Interviewer: The target is a DUF3077 domain-containing protein from Pseudomonas, possibly just one domain of it: MNTLSQVFTQPSTFGQTTSGAPLYSVQAGLPLSEVLEQVAINLDNAAVLCAETVDADLQTGRSMNQIIAQLVEASRGLIDAALDGCNHPGHLLDEVL

The starting nanobody, numbered sequentially along its chain, is: QVQLVESGGGLVQAGGSLRLSCAASGFTSSLQTMRWYRQAPGKEREWVAAIIVSIGFKYYADSVKGRFTISRDNAKNTVYLQMNSLKPEDTAVYYCNVVEYFSMFSPRQYWGQGTQVTVSA

Backbone model:
């Protein structure tokens, strides 16, 4: 018998306004497998952008770097939310039911 | 089997417009950069424009900024180059190029056969 508990995210914020308020939040209750798939997509896109900067002019390269930074920050937020979920699996199940 | 089919080239007077198309098929990865290059007689092939398909990021060579627009039809995997305010210097064979990423260290490149654009004074 294979009864597996699943990890679900806890809320995690990332990004800041100029006043320091959080900009983005990872939703609670996302399955770990879906979070990992999204992180892999973000990292793939960041890698493509890195390769494309080689021949870009200065302004275009700076724009690509800003997008890379955003993808990395969002990926860290997703991972943090999943890690928090690893520490609170029973609590997440009660909240989503 | 990967295929790239360019179309839309022709003869046009200076100041005119053309729209090139590149229909792409047979790719196994959605991580693609689709590009236009051009080669004038006696010159090296030069990059013109690109779009990173998965995120829609577009960028251009300085010589065409403000005159050329790259775009993509997501449903048909077709990329377009709208060329406005054409100059005699834009006369070249235009090539579609696709880079398909499976790994950032071993991308695969594909080239079309090219379409002629001739801009008369």
């Amino acid at each position: 018998m294979n009864t597996l508990s699943q990890v679900f995210t806890q809320p995690s914020t990332f990004g800041q306004t100029t006043s320091g308020a959080p900009l983005y939040s990872v939703q609670a209750g996302l399955p770990l497998s879906e979070v990992l798939e999204q992180v892999a997509i973000n990292l793939d896109n960041a890698a493509v952008l890195c390769a494309e900067t080689v021949d870009a002019d200065l302004q275009t390269g700076r724009s690509m770097n800003q997008i890379i930074a955003q993808l990395v920050e969002a990926s860290r937020g997703l991972i943090d939310a999943a890690l928090d979920g690893c520490n609170h699996p029973g609590h997440l199940l009660d909240e989503v039911l | 089997q990967v295929q790239l089919v360019e179309s839309g080239g022709g003869l046009v007077q200076a100041g005119g417009s053309l729209r090139l198309s590149c229909a792409a098929s047979g790719f196994t990865s959605s991580l693609q950069t689709m590009r236009w290059y051009r080669q004038a007689p006696g010159k090296e092939r030069e990059w013109v424009a690109a779009i990173i398909v998965s995120i829609g990021f577009k960028y251009y060579a300085d010589s065409v900024k403000g005159r050329f627009t790259i775009s993509r039809d997501n449903a048909k995997n077709t990329v377009y180059l709208q060329m406005n305010s054409l100059k005699p210097e834009d006369t070249a064979v235009y090539y579609c190029n696709v880079v398909e990423y499976f790994s950032m260290f071993s991308p695969r490149q594909y080239w079309g056969q090219g379409t002629q654009v001739t801009v008369s004074a």

Designer: All structures and outcomes here are computed rather than measured, with each change judged by how a model rates the predicted interface.

Interviewer: What happens with S54G, I55V and M104A in the binder?

Designer: This candidate is a better predicted binder and becomes the reference. In CDR2, Gly54 hydrogen-bonds to the target's Asn45 through its backbone, replacing the bond from Ser54, and Val55 rests against Asn45 and Leu49 as isoleucine does. In CDR3, Ala104 keeps methionine's contact with the target's Ala47. Binder Ile52 loses touch with target Leu49, and binder Lys65 loses its salt bridge to target Asp57. Smaller side chains evidently suffice, but the contacts don't explain the gain.

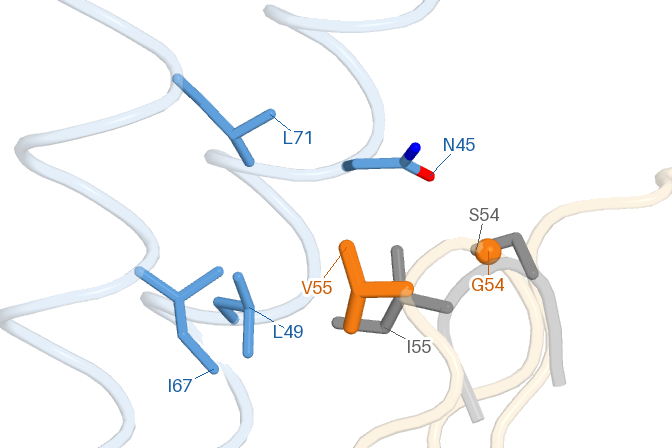
I55V and S54G near the target's Asn45 and Leu49, with old side chains gray, new ones orange and target residues blue. The close-ups each come from a single predicted structure, whose polar contacts are dashed; the description keeps to bonds found in a majority of the models.

Interviewer: How about L31Y with T33N, in CDR1?

Designer: It is far less likely to bind, by the model, which cannot place it reliably. In the reference, Leu31 lies against the target's Asp44 and Val48, while Thr33 touches and hydrogen-bonds to its Glu52. Tyrosine may be too bulky, or asparagine may misplace that bond.

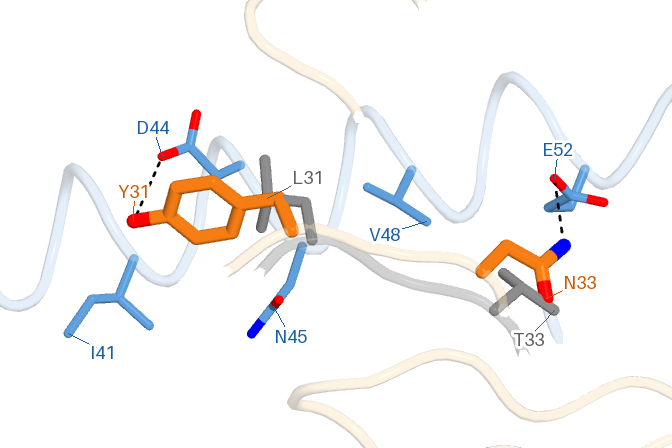
L31Y and T33N with the target's Asp44, Val48 and Glu52.

Interviewer: And L31I with V55T?

Designer: The calculation strongly disfavors the pair and finds no dependable binding mode. Isoleucine moves the branch of Leu31 closer to the backbone, and threonine puts a hydroxyl where Val55 meets the target's nonpolar Leu49. Either could be responsible.

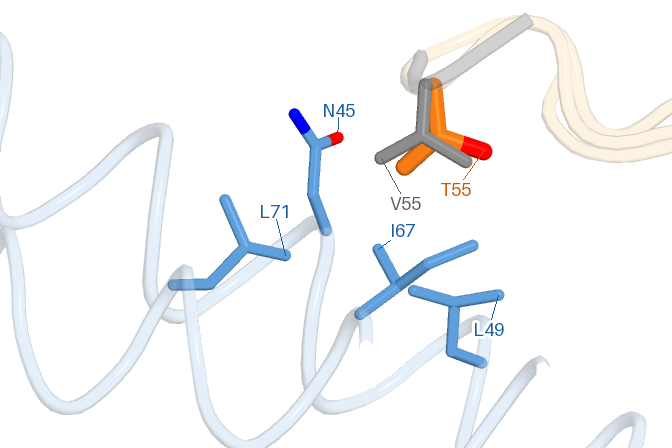
V55T beside the target's Asn45 and Leu49.

Interviewer: What do M34D, G54S and K58P do?

Designer: Predicted affinity is much lower, and the pose is uncertain. Neither Met34 nor Lys58 consistently touches the target, so I suspect the nanobody's fold: position 34 normally points into the core, where a charge is costly, and proline can disrupt a strand. Serine at 54 is less suspect, since it bonds to the target's Asn45 in the starting design.

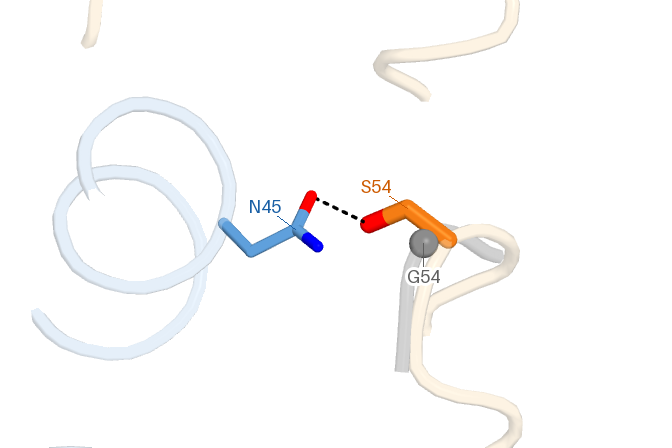
G54S next to the target's Asn45.

Interviewer: Suppose G54T comes with Y101F.

Designer: That makes a far poorer predicted binder, with no trustworthy placement. Tyr101, in CDR3, covers the target's Val48 and Ala51 and hydrogen-bonds to Glu52. Phenylalanine keeps the ring but lacks the hydroxyl. Threonine might also crowd the turn at 54, so the cause is unresolved.

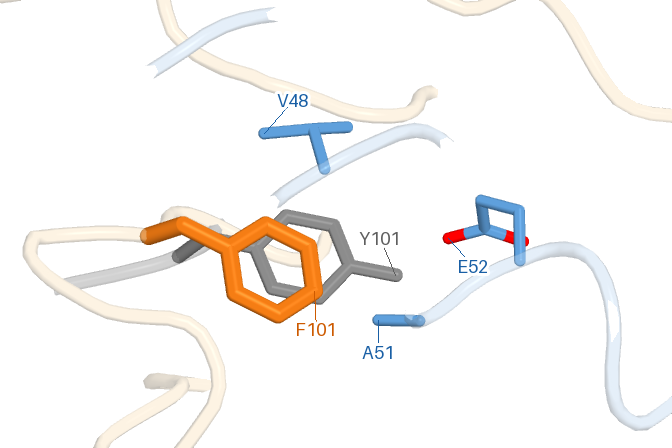
Y101F with the target's Val48, Ala51 and Glu52.

Interviewer: What about T33P, Y59E and Y101F together?

Designer: They are heavily disfavored, and the model settles on no complex. Thr33, Tyr59 and Tyr101 all hydrogen-bond to the target's Glu52, and each replacement removes a hydroxyl. Glutamate also brings a like charge near Glu52, in place of a ring lying on the target's Thr60 and Met64.

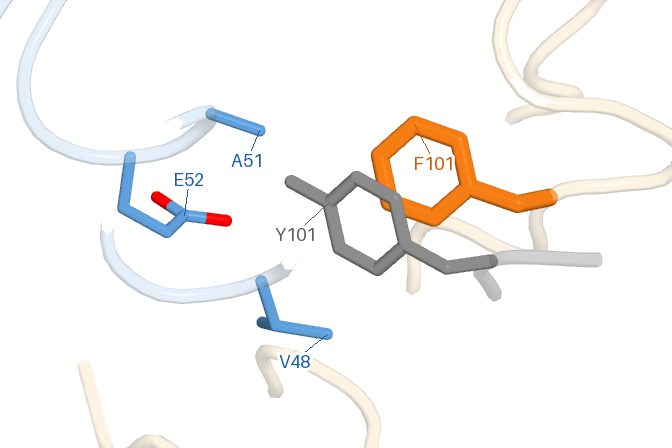
Y101F laid onto the earlier design's pose, by the target's Val48, Ala51 and Glu52.

Interviewer: How does L31N with S106D fare?

Designer: Predicted affinity is higher, and both replacements are carried forward. Asn31 keeps leucine's contacts with the target's Asp44 and Val48 and adds a hydrogen bond to Asp44, an amide being a natural donor to a carboxylate. Position 106, in CDR3, has no regular target contact before or after. The new bond is the plausible cause, though it isn't isolated.

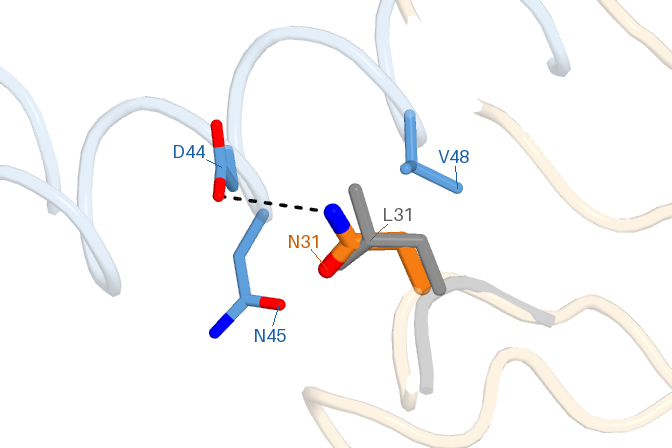
L31N among the target's Asp44, Asn45 and Val48.

Interviewer: And I52V with F57M, in CDR2?

Designer: By the model, this candidate is much less likely to bind, and its position is unclear. The binder's Ile52 leans on the target's Glu52, while Phe57 spreads across Thr60, Ser63, Met64 and Ile67. A shorter side chain and a flexible one replacing a flat ring may fill that surface poorly.

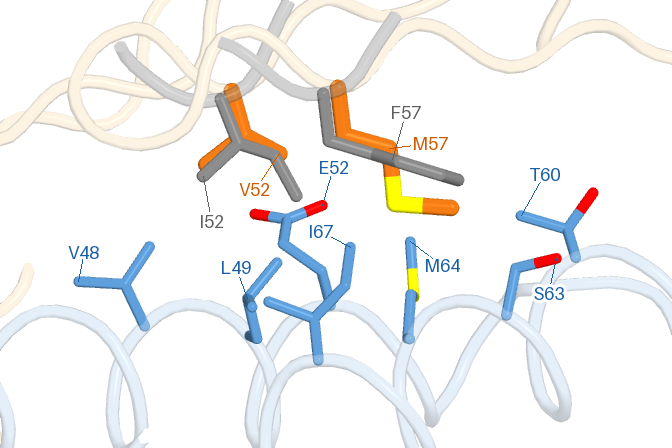
F57M and I52V with the target's Glu52, Thr60, Ser63, Met64 and Ile67.

Interviewer: What comes of G54P and Y101H?

Designer: A far poorer predicted binder, without a convincing pose. Gly54 only grazes the target's Asn45 in this reference, but proline would constrain the turn. Histidine can hydrogen-bond, yet is shorter than tyrosine and may not span from the target's Val48 and Ala51 to Glu52.

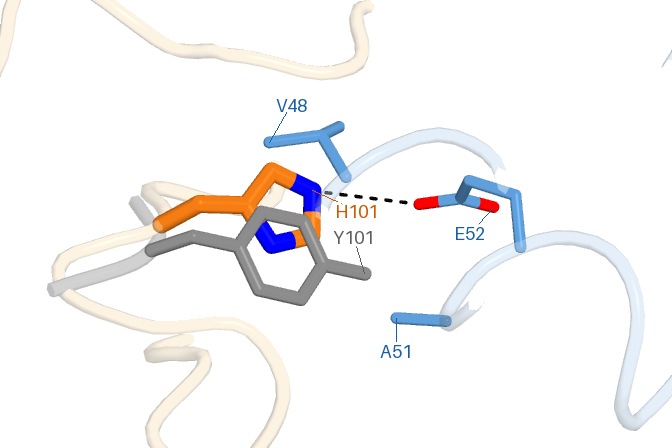
Y101H near the target's Val48, Ala51 and Glu52.

Interviewer: Take Y101E with A104V.

Designer: Predicted affinity is far lower, with no reliable docking. Glutamate gives up the ring and probably repels the target's Glu52. Valine also adds bulk where Ala104 meets the target's Ala47, and the effects can't be separated.

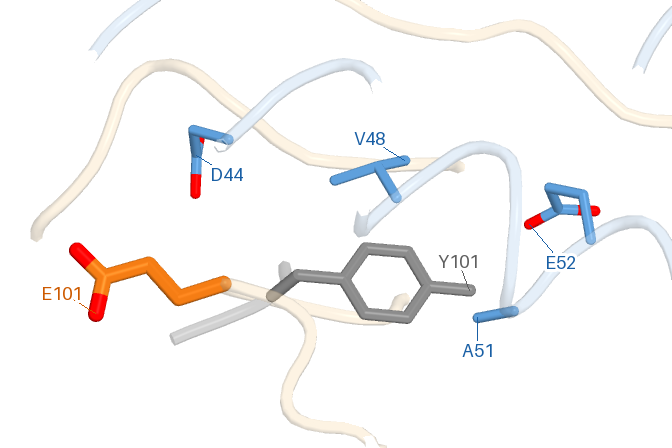
Y101E with the target's Asp44, Val48, Ala51 and Glu52.

Interviewer: What does Y59K do alone?

Designer: The calculation disfavors it. Lys59 forms salt bridges with the target's Glu52 and Asp55, hydrogen-bonds to the Glu52 backbone and still touches Thr60. However, it loses tyrosine's contact with Met64. I infer that broad ring packing is worth more here than charge pairing, which must compete with water.

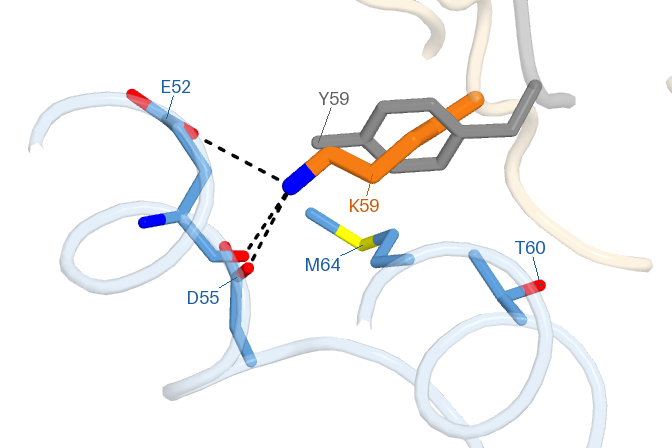
Y59K with the target's Glu52, Asp55, Thr60 and Met64.

Interviewer: And Y101M alone?

Designer: It is far less likely to bind, by the model, and no pose is well supported. This does isolate position 101. Methionine is hydrophobic but offers neither a ring for the target's Val48 and Ala51 nor a hydroxyl for Glu52, suggesting that nonpolar bulk isn't enough.

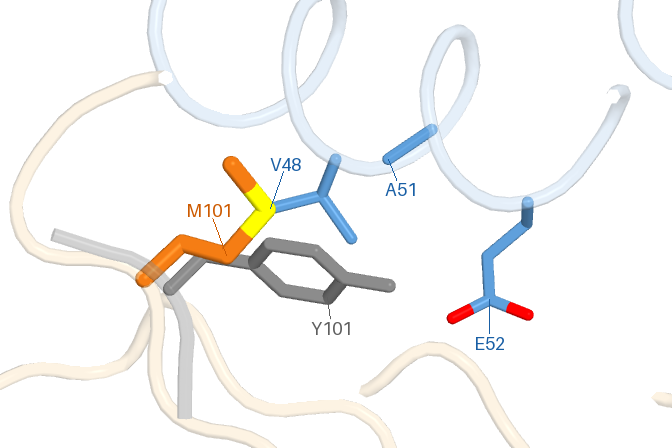
Y101M beside the target's Val48, Ala51 and Glu52.

Interviewer: What about G54N with V55N?

Designer: The pair is strongly disfavored, and the binding mode is left in doubt. Gly54 contributes little direct contact, whereas Val55 sits on the target's Asn45 and Leu49. A polar amide may suit that leucine badly, though the change at 54 could matter too.

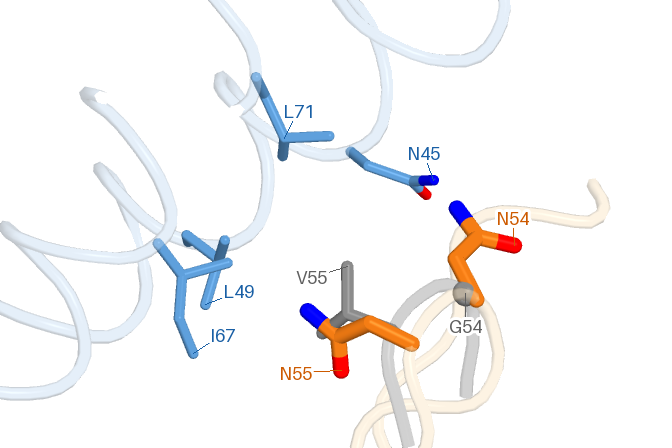
V55N and G54N laid onto the earlier design's pose, near the target's Asn45 and Leu49.

Interviewer: How does Y59W compare?

Designer: It is a better predicted binder and takes over as the reference. Trp59 gives up tyrosine's hydrogen bond to the target's Glu52 but lies against Glu52, Thr60 and Met64. The binder's Ile52 also regains contact with target Leu49. As with lysine, the result suggests that covering this patch matters more than a polar bond.

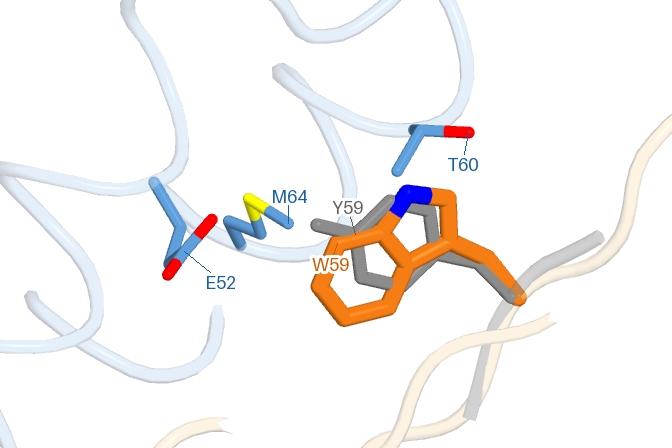
Y59W with the target's Glu52, Thr60 and Met64.

Interviewer: And G54S, V55I and R108T?

Designer: Predicted affinity is lower. Ser54 restores a hydrogen bond to the target's Asn45, Ile55 touches Asn45 and Leu49 as valine does, and binder Ile52 gains contact with target Val48. Position 108, in CDR3, has no lasting target contact either way. These contacts don't account for the decline.

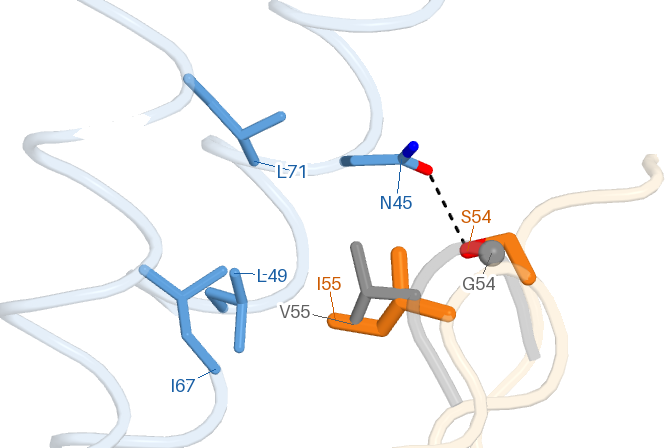
V55I and G54S by the target's Asn45 and Leu49.

Interviewer: What happens with N31A, R35Q and G54K?

Designer: The result is a much poorer predicted binder that the model can't position with confidence. Alanine cannot make Asn31's hydrogen bond to the target's Asp44, glutamine cannot keep Arg35's salt bridge to Glu52, and lysine adds a long side chain to the CDR2 turn. Any of these could contribute.

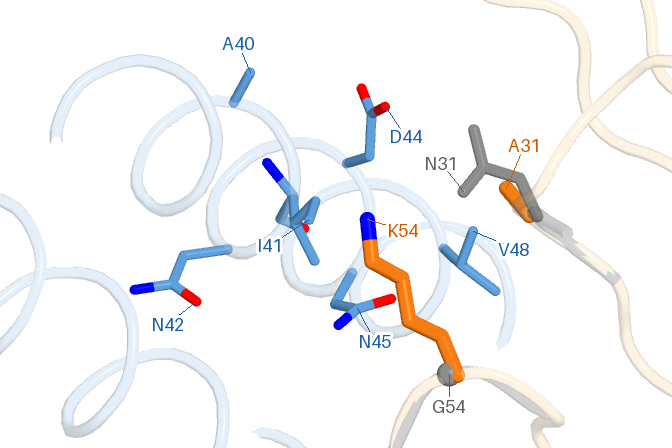
N31A and G54K laid onto the earlier design's pose, near the target's Asp44, Asn45 and Val48.

Interviewer: Which design comes out best overall?

Designer: The one carrying L31N, S54G, I55V, Y59W, M104A and S106D. It is a far better predicted binder than the start, although the model is only moderately confident of its interface.

Its sequence is: QVQLVESGGGLVQAGGSLRLSCAASGFTSSNQTMRWYRQAPGKEREWVAAIIVGVGFKWYADSVKGRFTISRDNAKNTVYLQMNSLKPEDTAVYYCNVVEYFSAFDPRQYWGQGTQVTVSA

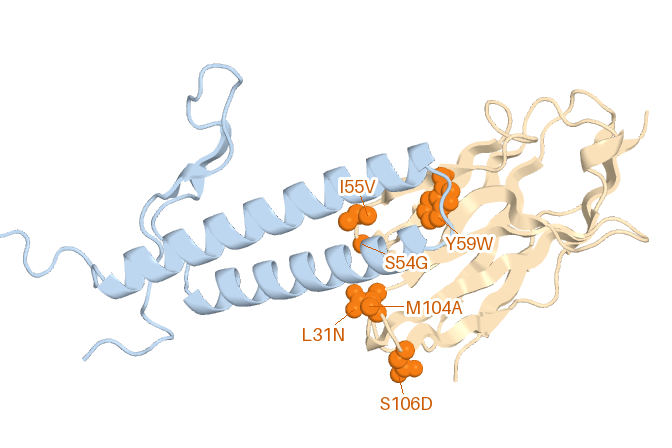
The final complex, with the target pale blue, the binder pale orange and side chains that differ from the start as orange spheres.

Interviewer: So what does this target want from a binder?

Designer: The predictions favor surrounding Glu52, on the target's helical surface, with a hydroxyl from binder Thr33, a positive charge from Arg35, and Tyr101, whose ring also covers target Val48 and Ala51. They favor aromatic side chains at binder positions 57 and 59 over the target's Thr60 and Met64, with tryptophan preferred at 59. Nonpolar Ile52 and Val55 suit the target's Leu49, and Asn31 supplies a donor for its Asp44. Glycine at 54 and alanine at 104 are sufficient.

The calculations argue most directly against methionine at 101 and against trading the ring at 59 for lysine's salt bridges. More tentatively, because these replacements come in groups, they discourage any other change to Tyr101, acidic residues near the target's Glu52, polar residues at 55, bulk or proline at 54, and charge in the nanobody's core.